# Tuning a minibinder against an ester cyclase

How can a small protein grip an exposed stretch of backbone flanked by aromatic rings and charges of both signs? That is the problem posed by this site on an ester cyclase from Hyphomicrobiales.

Target: MSHQTEIVTLFYKAMWDHADKSLIPTIFHEDFTFRGSLGPVLTGHDQFAGYVDYVTGALGSYTSDILELVEQDNRVAGRLRFHGFHKGELFGFAPTGKHVAWQGAPFFTFEGDKVRDLWVLGDVHGLIEQLKANQVAWTPGSA

Starting 63-residue binder: GKKVKDIIVDKDAPPEELAELVKEWSEEADVIVFFYKDEEGKKIAEEIKKNNPQYEIEVRKKQ

The two are predicted to dock like this:
């Protein structure tokens, strides 16, 4: 496993799966740029730490599945599945406790041993359709 | 190879929703893995496994 692939694995299977924000400086340059699977565009460690809190606050048991990775030069791209239980407000939808899942395609650009840019296109439409469907199937007044 | 589905189990995993997820995943996977990060998650995962002996559920410590 290359160093770049080890860092991508650390990012998803350690940082995200444990919500271990202490790993952020190990993975990312101080002024790295980020576009997340849910759409936010961020710069730097502090803004990204806030995004981790947002995601893990909205989704309990948050789990990342690495489905495939491809690597060339200083780039790693992949197919990821993200999932968890809807425990907090997400895209304006009140929590239902239901399991939700979506996929994303990350593109990591490395500069030396750390990530310079992470751009992720996520299936936000698919996620929103799940959130809508869970509200309709949920009886009025339930939380 | 076996088809595996996994999820991290902690205090935020509703037991009823976990049981439904196991039922759903059993149609797609050969093994379901519950990863725990602490004793509370382990207890939740073991209880679901105990109450659902018809499914192939493994409880593992998250590394």
């Amino acid at each position: 496993m290359s160093h770049q692939t080890e860092i991508v694995t650390l990012f998803y299977k350690a940082m995200w799966d444990h919500a271990d924000k202490s790993l952020i400086p190990t993975i990312f340059h101080e002024d790295f740029t980020f576009r997340g699977s849910l759409g936010p565009v961020l710069t730097g460690h502090d803004q990204f730490a806030g995004y981790v809190d947002y995601v893990t606050g909205a989704l309990g048991s948050y789990t990342s599945d690495i489905l495939e990775l491809v690597e060339q030069d200083n780039r790693v791209a992949g197919r990821l599945r993200f999932h968890g239980f809807h425990k907090g407000e997400l895209f304006g939808f009140a929590p239902t406790g239901k399991h939700v899942a979506w996929q994303g395609a990350p593109f990591f650009t490395f500069e030396g041993d750390k990530v310079r840019d992470l751009w992720v296109l996520g299936d936000v439409h698919g996620l929103i359709e799940q959130l809508k469907a869970n509200q309709v199937a949920w009886t009025p007044g339930s939380a | 190879g076996k088809k595996v589905k996994d999820i991290i189990v902690d205090k935020d995993a509703p037991p009823e929703e976990l049981a439904e997820l196991v039922k759903e995943w059993s149609e797609e996977a050969d093994v379901i893995v519950f990863f725990y990060k602490d004793e509370e998650g382990k207890k939740i995962a073991e209880e679901i496994k105990k109450n659902n002996p018809q499914y192939e559920i493994e409880v593992r410590k998250k590394q």

All structures and binding outcomes here are computer predictions, not measurements.

Initially, the binder's first strand makes backbone hydrogen bonds to target Ser61, Thr63 and His83, while the following loop and first helix gather around target Phe85. Each variant is made from, and compared with, the best design so far, called the reference. Residues belong to the binder unless marked as the target's.

## E17Q/L21I/Q63Y

Q: What follows from two helix mutations and a terminal tyrosine?

A: The variant ranks far lower. Gln17 trades the salt bridge to target Lys98 for a hydrogen bond to target His99's backbone. Ile21 adds contact with target Phe85, and Tyr63 keeps the backbone bond to target His18. The lost charge pair is a plausible cause, though not isolated.

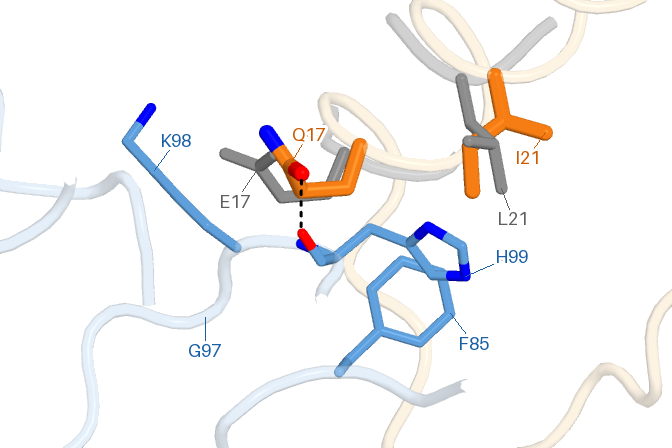
E17Q/L21I near target Phe85, Gly97, Lys98 and His99, with old side chains gray, new ones orange and target residues blue. Only one of the repeated predictions is pictured each time, with dashes for its possible hydrogen bonds; some don't hold up in repeat predictions, and the text doesn't count them.

## K5W/V9T/D12H/K37T

Q: What if three charged residues and a strand valine are replaced?

A: Predicted binding diminishes sharply, and no reliable pose emerges. Asp12 had paired with target Lys87, and Lys37 had bonded to target Asp17's backbone. Losing these loop contacts may contribute.

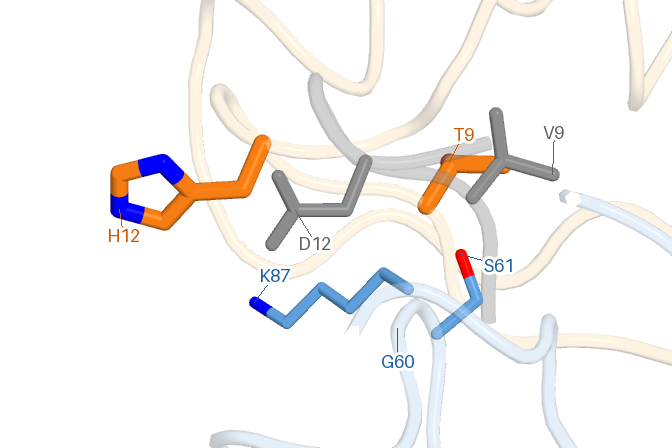
D12H/V9T beside target Gly60, Ser61 and Lys87.

## I7L

Q: Does moving a branch on this strand side chain matter?

A: The rank is about unchanged, and Ile7 stays. Isoleucine rests against target Ser61, His83 and Phe85, while leucine keeps only the last. With Asp10 gaining contact with target Ser61, that packing appears dispensable.

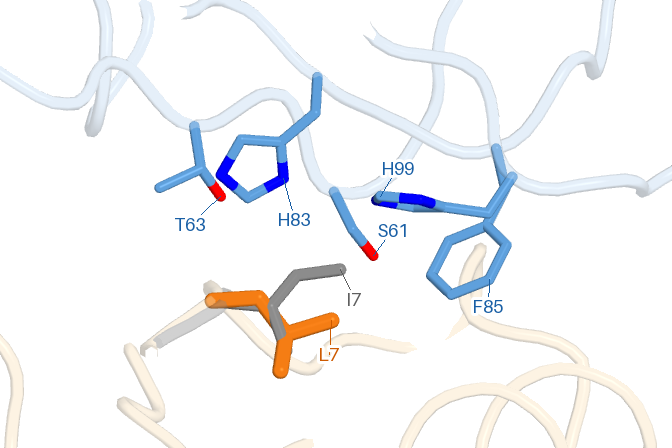
I7L among target Ser61, His83 and Phe85.

## I8A

Q: How does trimming the next strand residue to alanine fare?

A: It ranks far lower, with no dependable pose. Ile8 lies against target Asp17 and Thr63 while its backbone bonds to target Ser61 and Thr63. Alanine could make those bonds too, so isoleucine's bulk and strand preference probably hold them in place.

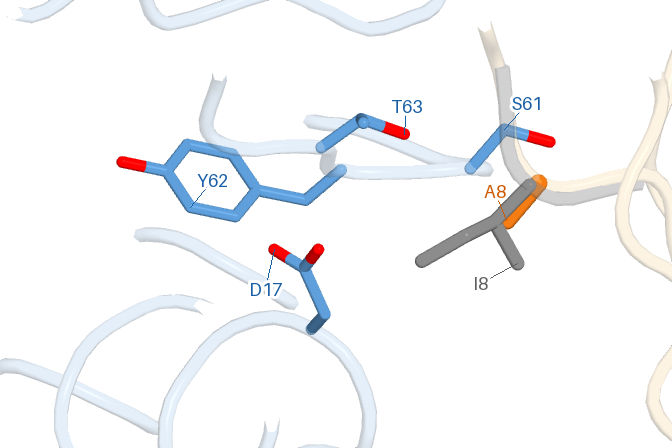
I8A facing target Asp17, Ser61, Tyr62 and Thr63.

## I8P/D12S/Q63K

Q: What does proline do there, alongside two loop mutations?

A: The combination is predicted to diminish binding greatly, leaving the binder's placement uncertain. Proline lacks the amide hydrogen used in strand pairing, and Ser12 cannot form a salt bridge with target Lys87. Either could matter.

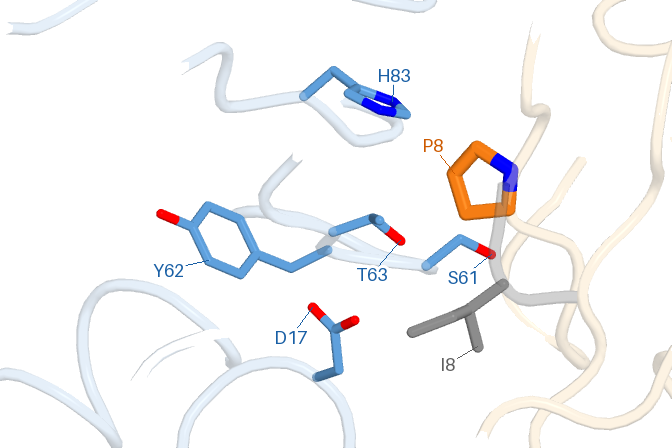
I8P near target Asp17, Ser61 and Thr63.

## K5D

Q: What comes of reversing the strand charge beside target Arg81?

A: The variant ranks about level and is not kept. Asp5 turns a like-charge encounter into a salt bridge, but Ile8 loses packing with target Thr63, and Glu17 with target Gly97. These effects may cancel.

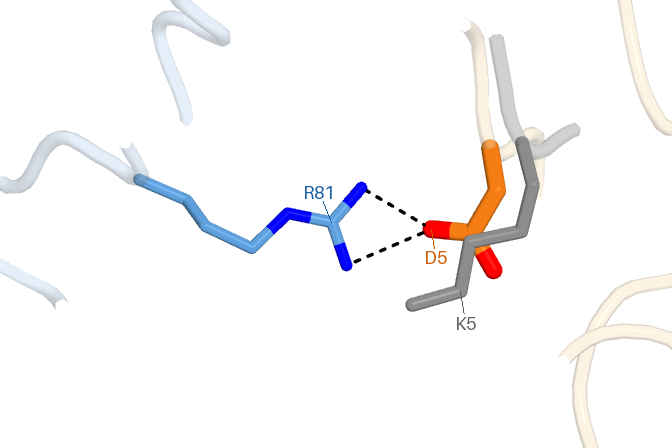
K5D opposite target Arg81.

## V9A/E17W/L21F/Q63N

Q: How do two helix aromatics fare, with smaller residues at 9 and 63?

A: Together they rank far lower. Phe21 reaches target His83 and Phe85 as well as His99, but Trp17 forfeits the salt bridge to target Lys98, and Pro14 leaves target Phe85. The added aromatic contact apparently cannot offset the losses.

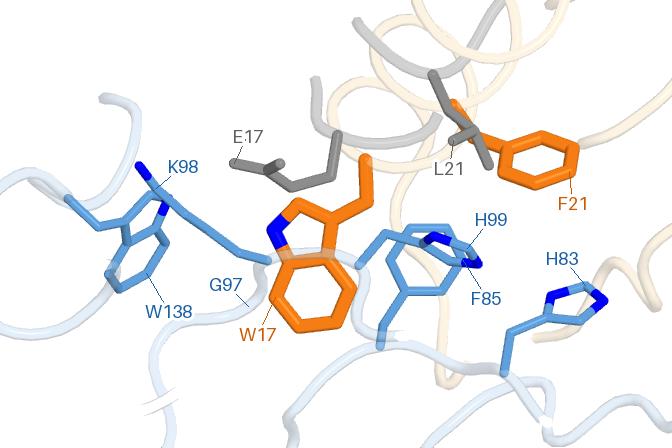
E17W/L21F around target His83, Phe85, Lys98 and His99.

## D6I

Q: What happens when the strand's aspartate becomes isoleucine?

A: This is predicted to boost binding greatly, and the variant becomes the reference. Asp6 sat close to target Asp65. Ile6 removes that like-charge pairing and keeps the backbone bond to target His83, while Asp10 engages target Ser61 more fully. Replacing a short acid that suits strands poorly may both ease repulsion and steady the backbone.

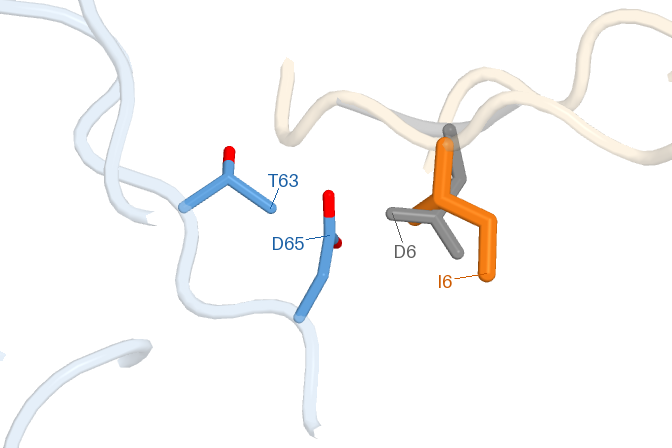
D6I beside target Thr63 and Asp65.

## I6L/I7A/E17K

Q: Suppose both isoleucines at 6 and 7 change, and a helix charge is reversed?

A: The rank falls far below the reference. Leu6 retains its backbone bond, but Ala7 only grazes the target, and Ile8 loses its bond to target Ser61. Lys17 puts a positive charge beside target Lys98, ending the salt bridge. Both strand and helix may suffer.

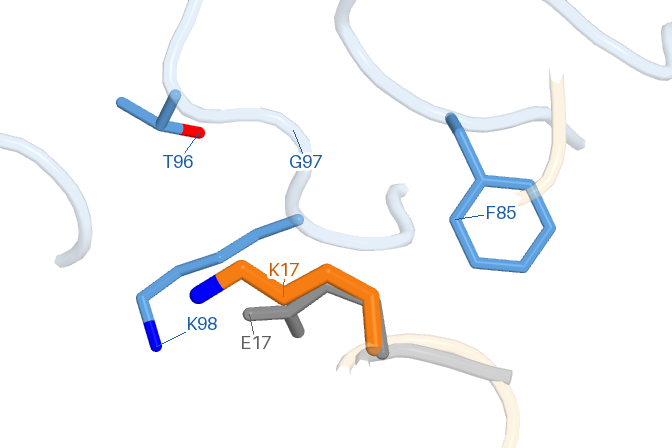
E17K near target Phe85, Gly97 and Lys98.

## I8R/D10S/P14S/E17Q

Q: What do polar replacements across strand, loop and helix yield?

A: They rank far lower, without a trustworthy pose. Ile8's strand packing, Asp10's bonds to target Ser61, Pro14's contact with target Phe85 and Glu17's salt bridge are all at stake, so blame cannot be apportioned.

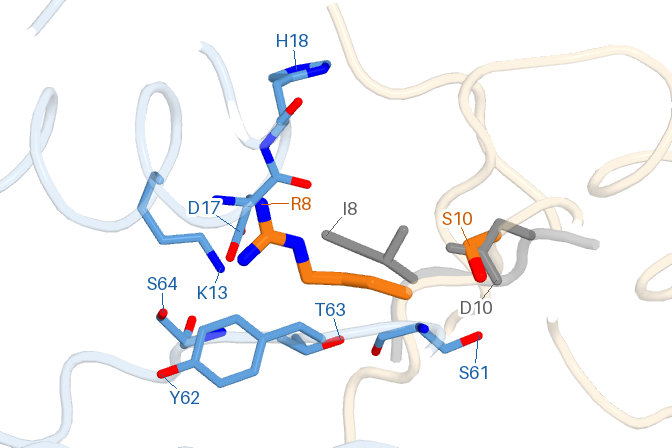
I8R/D10S laid onto the reference pose, near target Asp17, Ser61 and Thr63.

## I6K/E17H/K37Y

Q: How does a strand lysine combine with two new rings?

A: Predicted binding is greatly diminished. Tyr37 hydrogen-bonds to target His18, but Lys6 loses the backbone bond to target His83, and His17 lacks the salt bridge to target Lys98. Despite its complementary charge, Lys6 scarcely meets target Asp65.

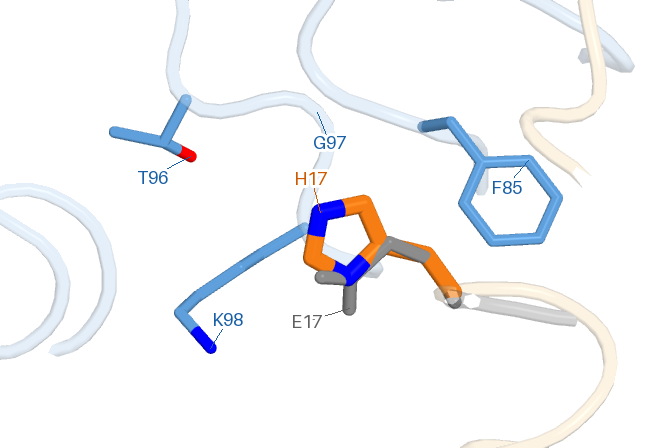
E17H beside target Phe85, Gly97 and Lys98.

## I7L/D12S/P14F/K37T

Q: What if Leu7 comes with three loop mutations?

A: This variant ranks far lower and cannot be placed reliably. I7L alone was neutral earlier, so suspicion falls on the loops, where Asp12 paired with target Lys87, Pro14 met target Phe85, and Lys37 touched target Asp17 and His18.

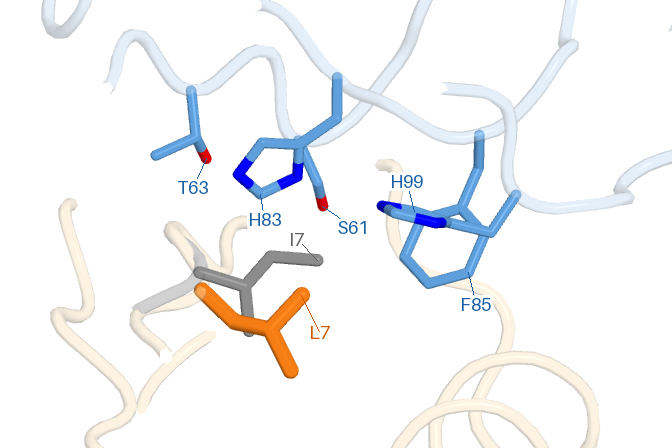
I7L laid onto the reference pose, near target Ser61, His83 and Phe85.

## E17Q/L18F/Q63Y

Q: How do Gln17 and Tyr63 fare with phenylalanine at helix position 18?

A: They are predicted to diminish binding steeply, and the pose is unresolved. Glu17's charge is gone again, and a ring may crowd the spot where Leu18 met target Phe85.

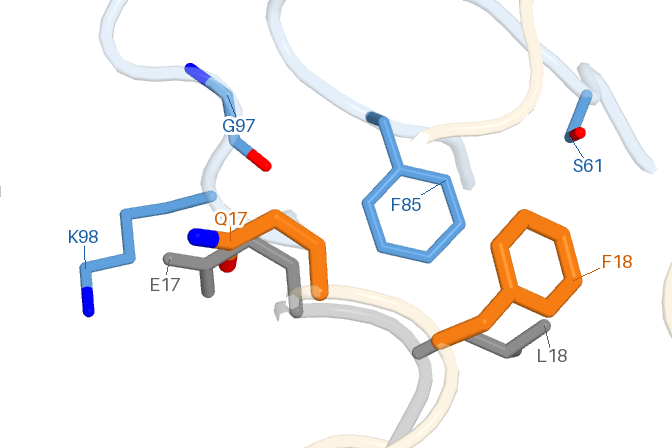
E17Q/L18F near target Ser61, Phe85 and Lys98.

## K5Y

Q: What does an aromatic ring opposite target Arg81 do?

A: The variant ranks lower. Tyr5 lies against that arginine, but Ile7 loses packing with target Ser61 and Phe85, and Asp10 loses a bond to target Ser61's backbone. The local gain may shift the strand unfavorably.

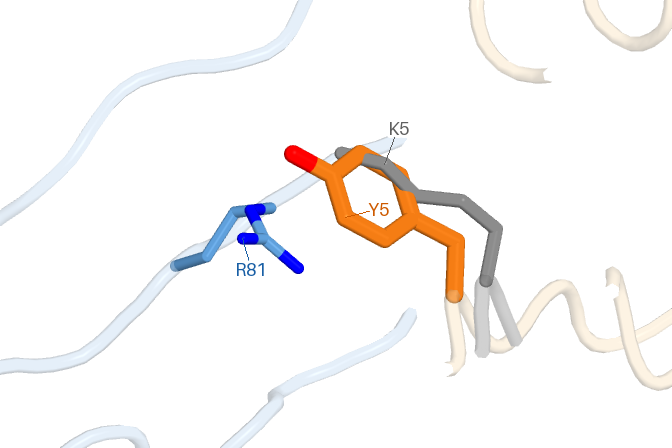
K5Y next to target Arg81.

## A13I/P14Y/Q63T

Q: What results from two bulkier loop residues and a terminal threonine?

A: The design ranks far lower, with no convincing pose. Ala13 and Pro14 both nestled against target Phe85. Larger residues may not fit, and removing proline may loosen the loop.

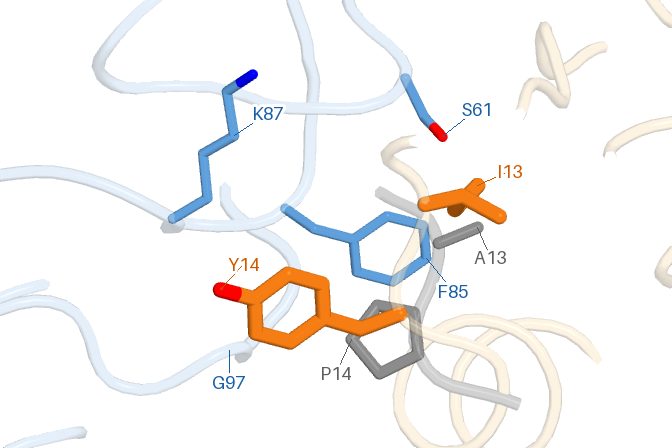
P14Y/A13I laid onto the reference pose, near target Phe85, Lys87 and Gly97.

## K2L/K5R/I6E/K37I

Q: What if three lysines are replaced and position 6 becomes acidic again?

A: The variant ranks higher, and all four mutations enter the reference. Glu6 keeps the backbone bond to target His83 and gains a salt bridge to target Lys13, despite nearby target Asp17 and Asp65. Its longer reach may explain why this acid is accommodated, though its effect is not isolated. Arg5 still faces target Arg81, and Leu2 makes no steady contact. Ile37 gives up the bond to target Asp17, while Asp10 loses its hold on target Ser61.

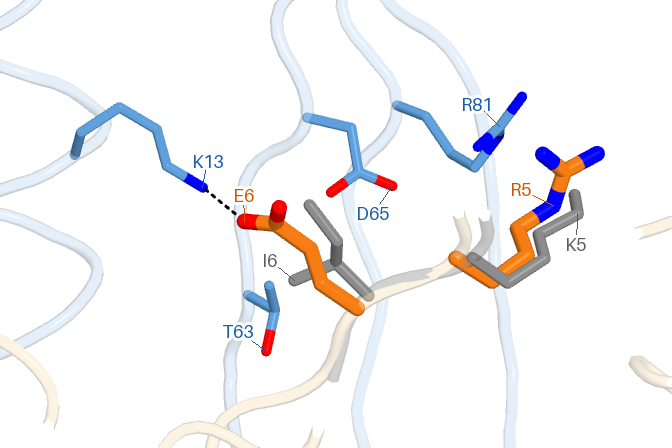
I6E/K5R among target Lys13, Thr63, Asp65 and Arg81.

## I7S/L21V/I48V

Q: How do smaller side chains in the strand and two helices fare?

A: They are predicted to boost binding, and all three carry forward. Ser7 only brushes the target, but Val21 touches target Phe85 as well as His99, and Asp10 regains hydrogen bonds to target Ser61. Val48 has no steady target contact. Less bulk may let the strand and helix settle better.

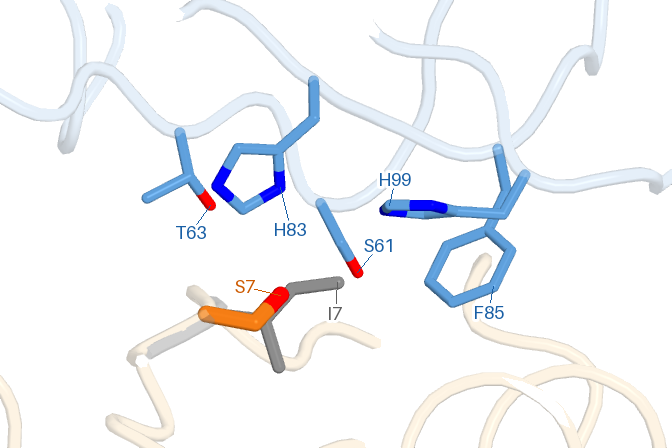
I7S near target Ser61, Thr63, His83 and Phe85.

## V9K

Q: What does lysine do at strand position 9?

A: It ranks far lower, and no credible pose remains. Val9 hardly reaches target Ser61, so its contacts do not explain this. Valine might instead support the binder's own fold.

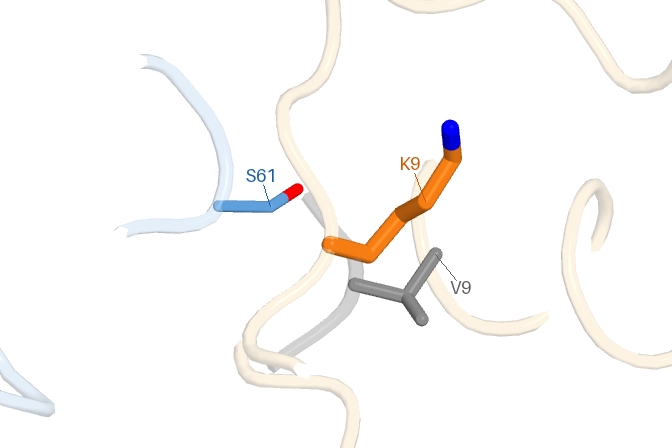
V9K laid onto the reference pose, beside target Ser61.

## R5K/S7V/I8A/W25F

Q: What follows from three strand mutations and a smaller helix aromatic?

A: Predicted binding diminishes greatly, with the placement in doubt. Ile8 had packed against target Asp17, Ser61, Tyr62 and Thr63, and Trp25 against target His83 and His99. I8A is the leading suspect, given its earlier effect alone.

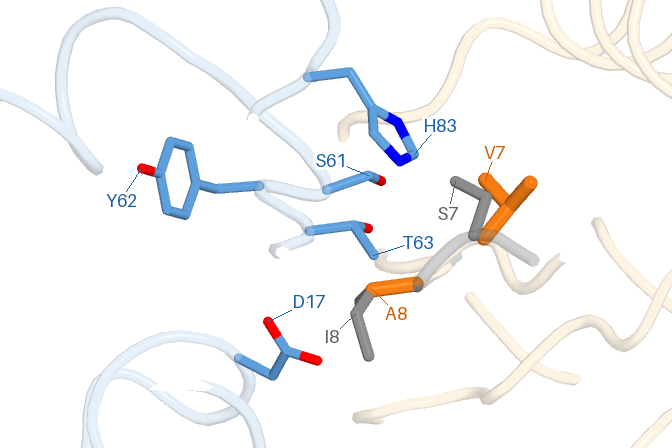
I8A/S7V facing target Asp17, Ser61, Tyr62, Thr63 and His83.

## K2L/K5R/D6E/I7S/L21V/K37I/I48V

The best design carries these mutations, ranks far higher than the start and has a confidently predicted interface.

Final binder: GLKVRESIVDKDAPPEELAEVVKEWSEEADVIVFFYIDEEGKKIAEEVKKNNPQYEIEVRKKQ

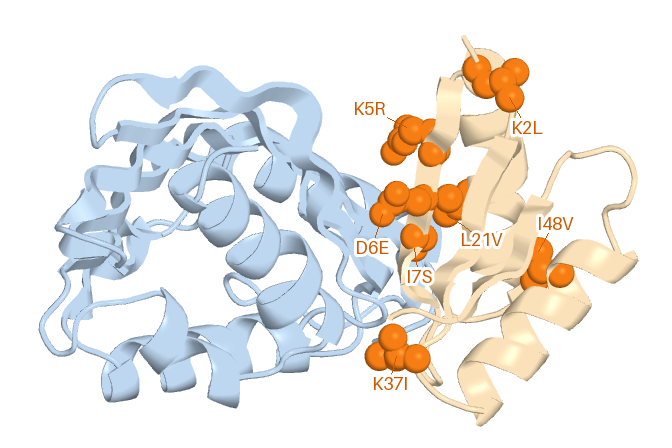
The final complex, with the target pale blue, the binder pale orange and side chains that differ from the start as orange spheres.

## What this target wants

The predictions favor a strand whose backbone bonds to target Ser61, Thr63 and His83, with branched, hydrophobic Ile8 and Val9. At position 6, isoleucine beats aspartate, and glutamate reaching target Lys13 works in combination. Position 7 can be small, and position 5 accepts either charge.

Beyond the strand, the evidence comes from combined mutations. It favors Asp10 bonding to target Ser61, compact Ala13 and Pro14 with aliphatic Leu18 and Val21 around target Phe85, and Trp25 against target His83 and His99. Acids at 12 and 17 pair with target Lys87 and Lys98, respectively. Lys62 pairs with target Asp17 but is never varied.

The predictions argue against shrinking Ile8, placing lysine at 9 or tyrosine at 5, enlarging the loop at 13 and 14, or giving up the charge of Asp12 or Glu17.